The target was the NIPSNAP protein from Bradyrhizobium.

Target sequence: MPAVVMQFVSHPRPGSDLATVLQLAKDGAALWRKHGADVSYWSVIGGEVGNYAFVARFDSVEAYGRTLASLGADPAFVEFQAKRLKAGQSDWVRSNVSIQVDL

Starting nanobody (VHH), numbered sequentially along the chain: EVQLVESGGGLVQAGGSLRLFCAASGFTISFYNMAWLRQAPGKRREWVATINIMFDVKYADSVKDRFTISRDNAKNTVSLQMNSLKPEDTAIYFCARVSDGASRPDILGIDYWGQGTQVTVSS

Predicted complex (target, then binder):
């Protein structure tokens, strides 16, 4: 079954606190991992410099769907999303979900 | 086959609350950013809120701190909780599927719309 990758790209707002940005990313990663996601976090150092990418990998489309369903139902995640929105540290640039193409 | 069906609209007094629902069929919302837009009498449609595939949200300034967009991927539904309603919020509210990655989609960034649900806020 082809792998799936979700990418969420964001940019810290002017006046944001990088330590807070990174802590929010750590907290988000823990919640996604709790629900089965393989998460990595990337600082862009070439091209769109200053962006960060939150990347979640899944073994299949079915695994992606299960994680989204369980994550959305988790009260801890709901509270985390509210806190992240209130903190106002980053702007969302783009979000994509991709499926692996065999080459 | 793609359908978006809005419900939950109605007449409410200023300061009141309503919760709108959007039931999607013919596709799974888990692959799309979803949005609410509204159209007041005699005005063009305006963006209200977007929720992305990571559950991140963005709001128009006019509704920030009063409205909450949410998604239930298991039920294939999107919701809009509207609190502290004002007469200026009177409009037809539309659920929309976003066809690009934009946080503030315009008409070109939306490929499917619902029929809308009327919200009327009396003073």
């Amino acid at each position: 079954m082809p792998a799936v990758v979700m990418q969420f790209v964001s940019h810290p707002r002017p006046g944001s606190d990088l330590a807070t940005v990174l802590q929010l990313a750590k907290d988000g990663a823990a919640l996604w991992r709790k629900h089965g996601a393989d998460v990595s976090y990337w600082s862009v150092i070439g091209g769109e410099v200053g962006n960060y990418a939150f990347v979640a990998r899944f073994d299949s489309v079915e695994a992606y769907g299960r994680t989204l369903a369980s994550l959305g139902a988790d009260p801890a995640f709901v509270e985390f999303q509210a806190k992240r929105l209130k903190a106002g540290q980053s702007d969302w640039v783009r979000s994509n979900v991709s499926i692996q193409v065999d080459l | 086959e793609v359908q978006l069906v809005e419900s939950g609209g109605g007449l409410v007094q200023a300061g009141g609350s309503l919760r709108l629902f959007c039931a999607a069929s013919g596709f799974t919302i888990s692959f799309y950013n979803m949005a609410w837009l509204r159209q007041a009498p005699g005005k063009r449609r305006e963006w209200v809120a977007t929720i992305n595939i990571m559950f991140d949200v963005k709001y128009a300034d006019s509704v920030k701190d009063r409205f909450t967009i949410s998604r239930d991927n298991a039920k294939n539904t999107v919701s809009l909780q509207m609190n502290s309603l004002k007469p200026e919020d009177t409009a037809i509210y539309f659920c929309a599927r976003v066809s690009d990655g934009a946080s503030r989609p315009d008409i070109l960034g939306i490929d499917y719309w619902g029929q809308g649900t009327q919200v009327t806020v009396s003073s």

All structures and binding outcomes here were computed predictions, and none was measured experimentally.

## Design 1: Ile53→Val

Ile53→Val in CDR2 was predicted to leave binding about level with the starting nanobody, which served as the reference. Isoleucine lay against the target's strand residues Met6, Ser95, Asn96 and Val97. The shorter valine reached only Met6 and Val97, suggesting that these nonpolar contacts were enough.

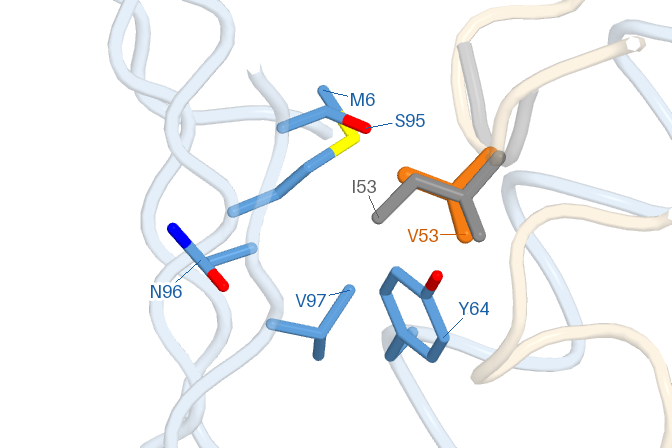
Ile53→Val, with the old side chain in gray, the new one in orange, and target Met6, Tyr64, Ser95, Asn96 and Val97 in blue. Only one of the repeated predictions is pictured each time, with dashes for its possible hydrogen bonds; a bond that most other predictions lack is treated as absent in the text.

## Design 2: Ser103→Ala

In CDR3, Ser103→Ala made no appreciable difference to predicted binding and was not kept. Both side chains rested against target Trp92, so the hydroxyl seemed dispensable in this background. Binder framework residue Asn73 also came into contact with target Leu68.

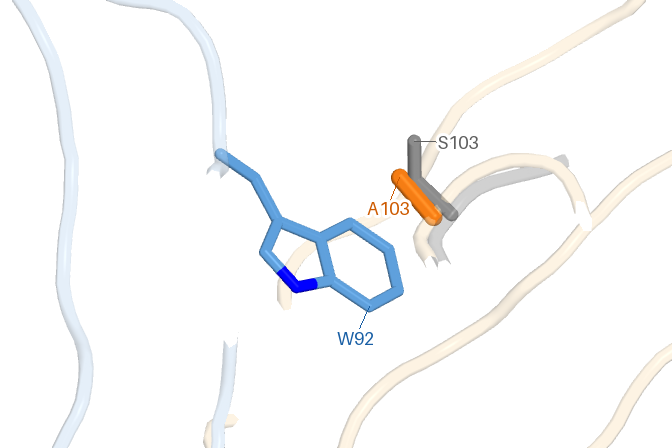
Ser103→Ala beside target Trp92.

## Design 3: Phe55→Leu

Predicted binding held steady with Phe55→Leu in CDR2, and the reference stayed the same. The ring had touched Gly72, Phe77 and Gln81 in the target's helices. Leucine kept the Phe77 contact and the backbone hydrogen bond to Gln81. Elsewhere, binder Gly101 gained a backbone hydrogen bond with target Ser95, while binder Ile53 lost touch with that serine.

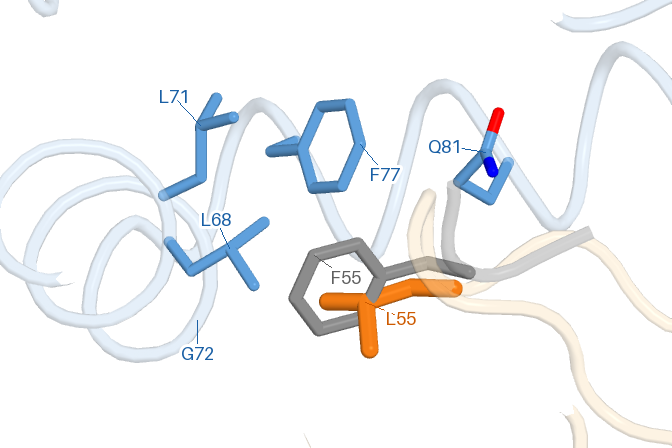
Phe55→Leu among target Leu68, Leu71, Gly72, Phe77 and Gln81.

## Design 4: Met54→Ile

The CDR2 substitution Met54→Ile was predicted neither to improve nor to impair binding, and was set aside. Methionine reached a hydrophobic cluster of target Met6, Phe8, Trp32 and Phe54, while its backbone hydrogen-bonded to target Gln81. Isoleucine gave up only Phe54, so that longer reach apparently added little.

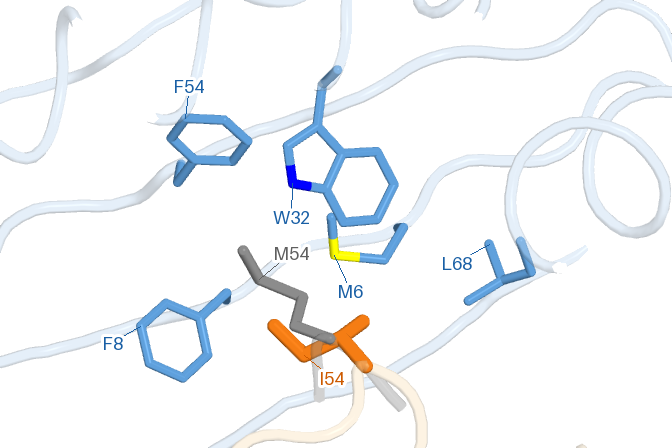
Met54→Ile with target Met6, Phe8, Trp32, Phe54 and Leu68.

## Design 5: Asn33→Gln

Asn33→Gln in CDR1 left modelled binding essentially unchanged and was not adopted. The longer amide still lay against target Trp92 and hydrogen-bonded to target Ser95, as might suit so conservative a change. Binder Ser30 picked up a contact with target Leu68, and binder Ile53 lost its contact with target Ser95.

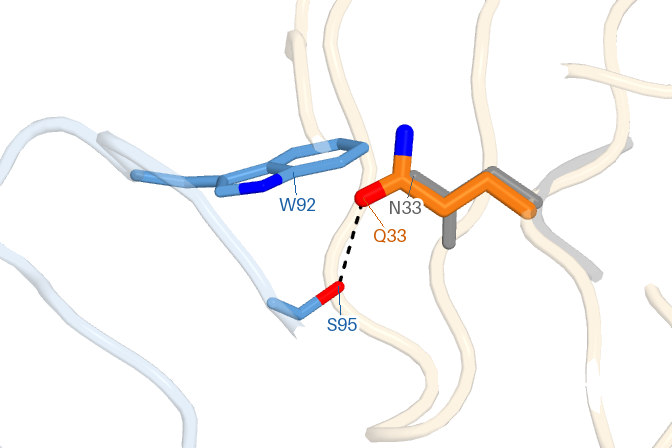
Asn33→Gln next to target Trp92 and Ser95.

## Design 6: Phe31→Val and Asp56→Asn

Together, Phe31→Val in CDR1 and Asp56→Asn in CDR2 were predicted to impair binding, and neither was kept. In the reference, Phe31 covered target Val61, Tyr64 and Val97, while Asp56 touched target Phe8 and formed a salt bridge with target Arg84. The variant could not be placed reliably on the target, so its contacts were unknown. Losing the ring, the charge or both may have been responsible.

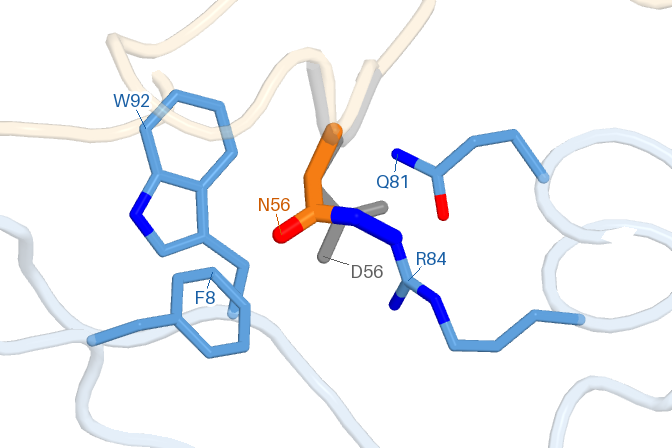
Asp56→Asn with target Phe8, Gln81, Arg84 and Trp92.

## Design 7: Ala102→Arg

Ala102→Arg in CDR3 was predicted to improve binding, and this design became the reference. Alanine had grazed target Trp92, and arginine only brushed the target's Trp92, Val93 and Arg94. Its binder neighbor Gly101, however, gained a backbone-to-backbone hydrogen bond with target Ser95. The loop may have settled better along this strand, although the same bond had appeared in design 3 without a net benefit.

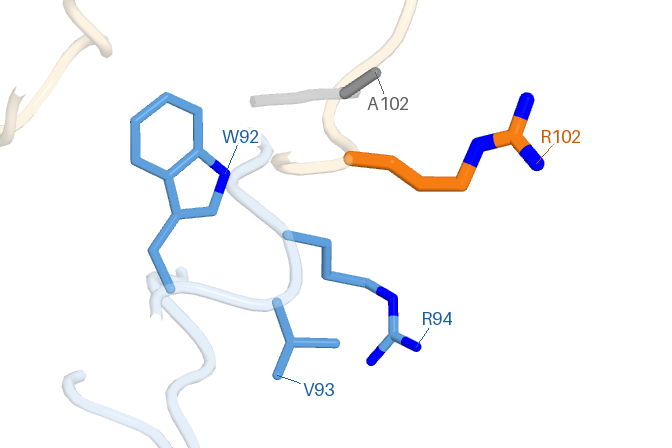
Ala102→Arg alongside target Trp92, Val93 and Arg94.

## Design 8: Thr28→Pro and Met54→Ala

Combining Thr28→Pro in CDR1 with Met54→Ala improved predicted binding, and both joined Arg102 in the reference. Position 28 had no persistent target contact before or after. Ala54 gave up target Trp32 and Phe54 but retained Met6, Phe8 and the backbone hydrogen bond to Gln81. Binder Asn52 also gained contact with target Ser95. Proline may have stiffened CDR1, or alanine may have eased the fit of CDR2, but their effects could not be separated.

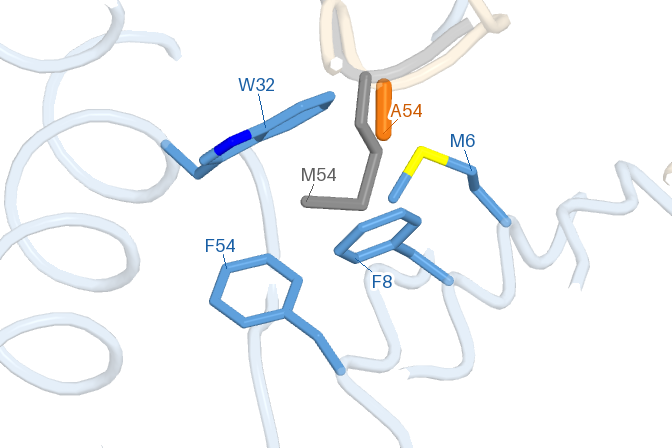
Met54→Ala facing target Met6, Phe8, Trp32 and Phe54.

## Design 9: Ser30→Lys and Phe55→Pro

The pairing of Ser30→Lys in CDR1 and Phe55→Pro was predicted to impair binding and was dropped. Lys30 kept the backbone hydrogen bond to target Tyr64 but lost target Leu68. In the reference, Phe55 touched target Trp32, Leu68, Leu71, Gly72, Phe77 and Gln81, whereas proline retained only the backbone bond to Gln81.

Among other shifts, binder Phe31 lost target Val97, and binder Ile53 traded target Ser95 and Asn96 for Phe8. Uncovering the helical patch was a plausible cause, though the lysine could have contributed.

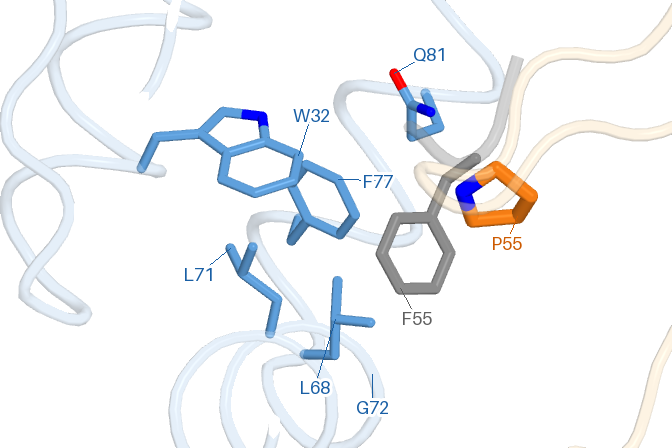
Phe55→Pro amid target Trp32, Leu68, Leu71, Gly72, Phe77 and Gln81.

## Design 10: Leu108→Ser

With Leu108→Ser in CDR3, binding was predicted to stay much the same, and leucine was retained. Neither residue made lasting contact with the target, consistent with a position where polarity mattered little to the interface.

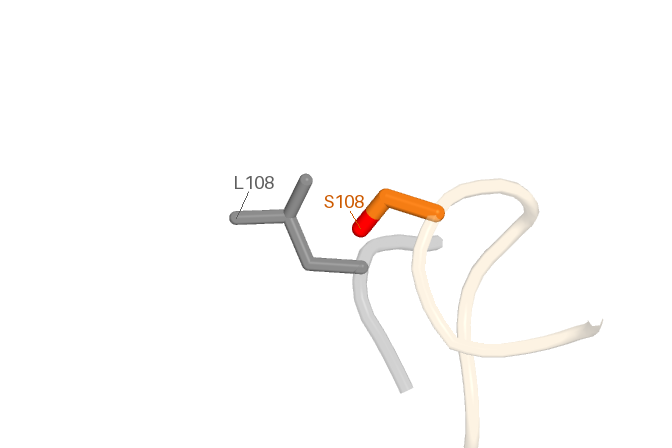
Leu108→Ser, with no target residue near enough to be drawn.

## Design 11: Phe31→Met and Asp111→Arg

Phe31→Met, made with Asp111→Arg in CDR3, impaired predicted binding, so the reference stood. Methionine still met target Tyr64 and Val97 but lost Val61, while position 111 had no stable target contact in either form. Binder Asn73 gained a hydrogen bond to the backbone of target Leu68. A flexible chain may have been a poor stand-in for the flat ring, but an indirect effect of the charge reversal could not be excluded.

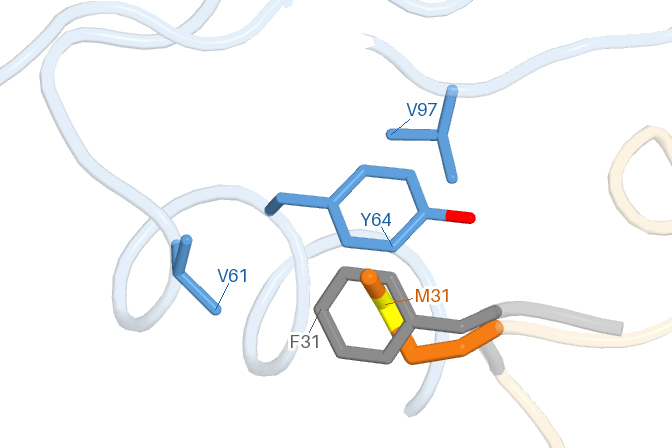
Phe31→Met near target Val61, Tyr64 and Val97.

## Design 12: Phe31→Ile and Asp56→Tyr

Introducing Phe31→Ile and Asp56→Tyr was predicted to impair binding, and neither went forward. Ile31 merely skimmed target Tyr64 and lost Val61 and Val97. Tyr56 lay against target Phe8, Gln81 and Arg84 but could not form the salt bridge.

Binder Ala54 and Ser103 gained contacts, while binder Ser30 lost target Leu68 and binder Asn52 and Ile53 lost target Ser95. As in designs 6 and 11, removal of the Phe31 ring was a likely factor but was not isolated.

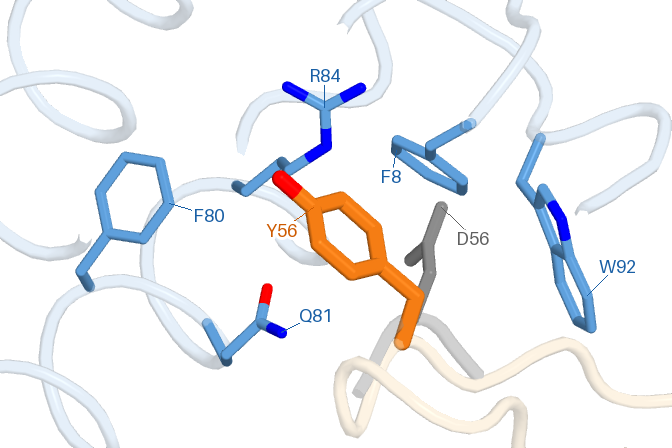
Asp56→Tyr with target Phe8, Phe80, Gln81, Arg84 and Trp92.

## Design 13: Asp56→Ile

On its own, Asp56→Ile had little effect on predicted binding and was not kept. Isoleucine lost the salt bridge, stayed against target Phe8 and Arg84, and added Trp92. The charge therefore seemed unnecessary, either because it contributed little or because nonpolar contact made up for it.

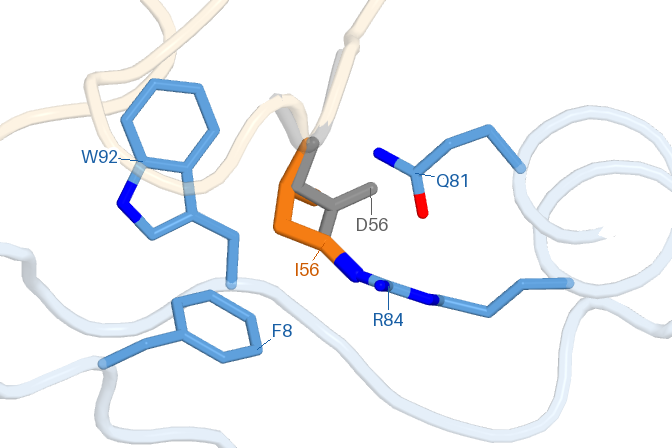
Asp56→Ile beside target Phe8, Gln81, Arg84 and Trp92.

## Design 14: Ile51→Arg

Ile51→Arg in CDR2 gave computed binding comparable to the reference, which remained in place. Isoleucine had only brushed target Trp92, and arginine found no steady partner. Binder Val57 and Ser103 gained hydrogen bonds to target Trp92 and Val93, respectively. Meanwhile, CDR1 lost contacts with target Tyr64 and Leu68, and binder Lys64 approached the similarly charged target Arg13. These gains and losses may have cancelled.

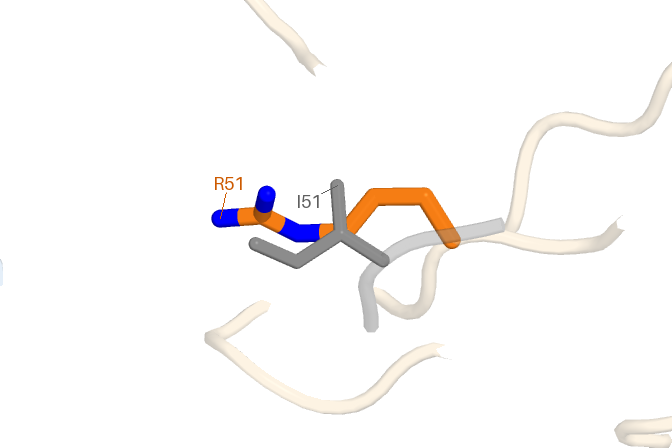
Ile51→Arg, with no target residue within drawing distance.

## Design 15: Pro105→Ser

Pro105→Ser in CDR3 was predicted to improve binding greatly, and it entered the reference alongside Pro28, Ala54 and Arg102. Neither proline nor serine consistently touched the target. Binder Asn73 gained a hydrogen bond to the backbone of target Leu68, and binder Phe31 lost target Val61. These small shifts did not explain so large a gain. One possibility was that releasing proline's backbone constraint let CDR3 lie more comfortably along the target strand.

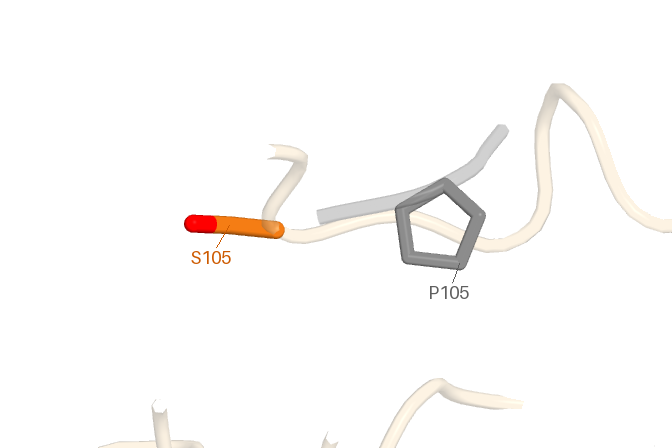
Pro105→Ser, with the old binder overlaid on the new pose and no target residue close enough to show.

## Design 16: Phe55→Leu

In this background, Phe55→Leu was predicted to impair binding severely, and phenylalanine stayed. Leucine kept target Leu68, Leu71 and Phe77 and the backbone bond to Gln81, but no longer nestled against Gly72 or Gln81. Binder Ser30 lost its contact with target Leu68, binder Asn73 lost its hydrogen bond there, and binder Asp56 lost close packing with target Arg84. New contacts from binder Ala54 and Tyr59 did not compensate.

The same substitution had been neutral in design 3, despite similar local losses. The surrounding interface may since have come to depend on the full ring.

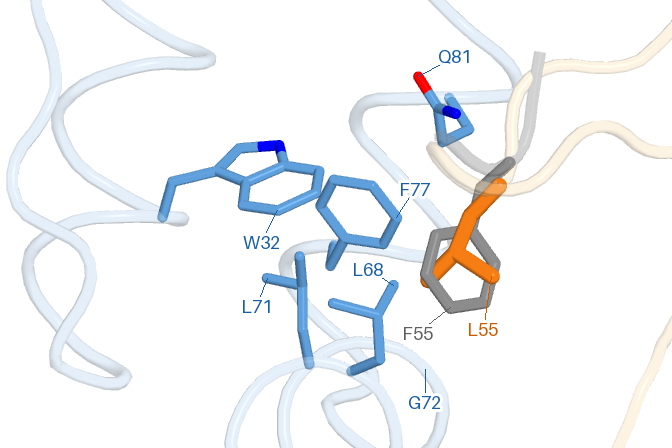
Phe55→Leu among target Trp32, Leu68, Leu71, Gly72, Phe77 and Gln81.

## Design 17: Asn52→Phe

Predicted binding was impaired by Asn52→Phe in CDR2, which was not retained. Asparagine touched target Trp92 and Ser95, but phenylalanine met only Trp92. Binder Ile53 also lost target Ser95 and Asn96, and binder Asp56 no longer lay closely against target Arg84. The bulky ring may have pushed CDR2 out of its close fit with the strand.

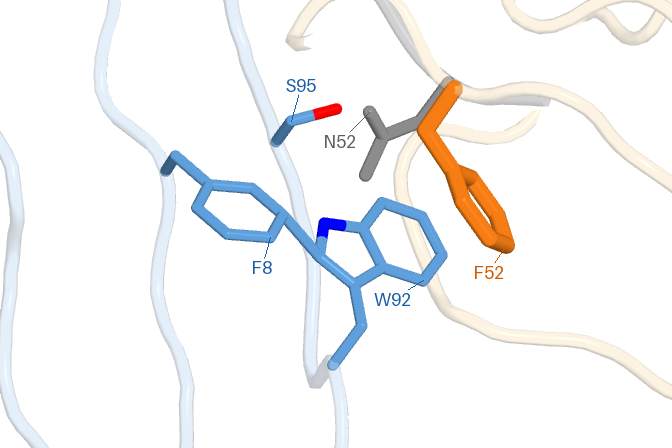
Asn52→Phe near target Phe8, Trp92 and Ser95.

## Design 18: Asp56→Thr

Asp56→Thr was predicted to leave binding roughly as it was, and the reference kept aspartate. Threonine stayed against target Phe8, gave up packing with Arg84 and Trp92, and replaced the salt bridge to Arg84 with a hydrogen bond. Like design 13, this suggested that a neutral side chain of modest size could serve here.

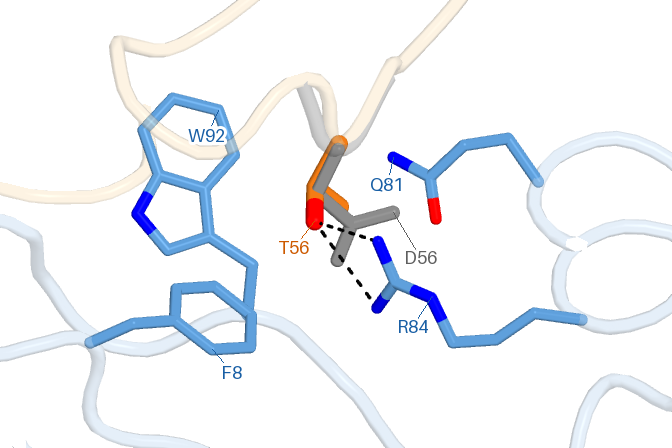
Asp56→Thr with target Phe8, Gln81, Arg84 and Trp92.

## Design 19: Asn52→Leu and Ser103→Asp

Jointly, Asn52→Leu and Ser103→Asp were predicted to impair binding greatly, and both were discarded. Leu52 kept target Trp92 but exchanged Ser95 for Phe8. Asp103 still touched target Trp92 and paired its backbone with target Val93, but lost serine's hydrogen bond to the Trp92 backbone and its packing against Val93.

Binder Asn33 lost its bond to target Ser95 and binder Ile53 lost target Met6 and Asn96, although binder Asp56 gained a bond to target Gln81. Either substitution could have disturbed the fit along the strand.

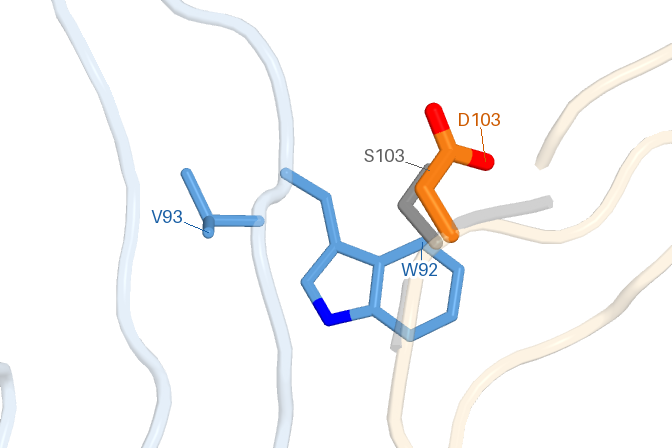
Ser103→Asp beside target Trp92 and Val93.

## The final design and what the target favored

Design 15 was the best overall, with far better predicted binding than the starting nanobody. It carried Thr28→Pro, Met54→Ala, Ala102→Arg and Pro105→Ser.

Final sequence: EVQLVESGGGLVQAGGSLRLFCAASGFPISFYNMAWLRQAPGKRREWVATINIAFDVKYADSVKDRFTISRDNAKNTVSLQMNSLKPEDTAIYFCARVSDGRSRSDILGIDYWGQGTQVTVSS

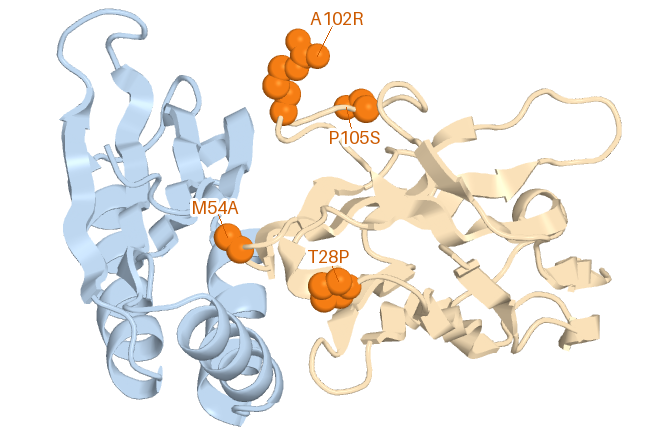
The final complex, with the target in pale blue, the binder in pale orange and the side chains that differ from the start as orange spheres.

The predictions favored a binder that set aromatic rings against the target's helices. Binder Phe55 covered target Leu68, Leu71, Gly72, Phe77 and Gln81, and leucine was tolerated there only in the starting background. Binder Phe31 met target Tyr64 and the strand residue Val97. Every design replacing it fared worse, though each also carried another substitution.

Along the target strand from Trp92 to Val97, the predictions favored a close, largely polar fit: an amide at binder position 33, a compact asparagine at 52, a branched hydrophobic residue at 53 and a small residue at 103. Binder Gly101 and Ser103 paired their backbones with this strand. Arg102 and Ser105 were preferred in the same loop despite little or no direct contact, perhaps through loop shape. Alanine sufficed at 54, at least alongside Pro28, and position 56 accepted aspartate, isoleucine or threonine.

The changes to avoid, by these predictions, were shrinking Phe55 in the final interface, placing a bulky ring at 52 and restoring proline at 105. On the less certain evidence of paired substitutions, so were removing the ring at 31 and combining Leu52 with Asp103.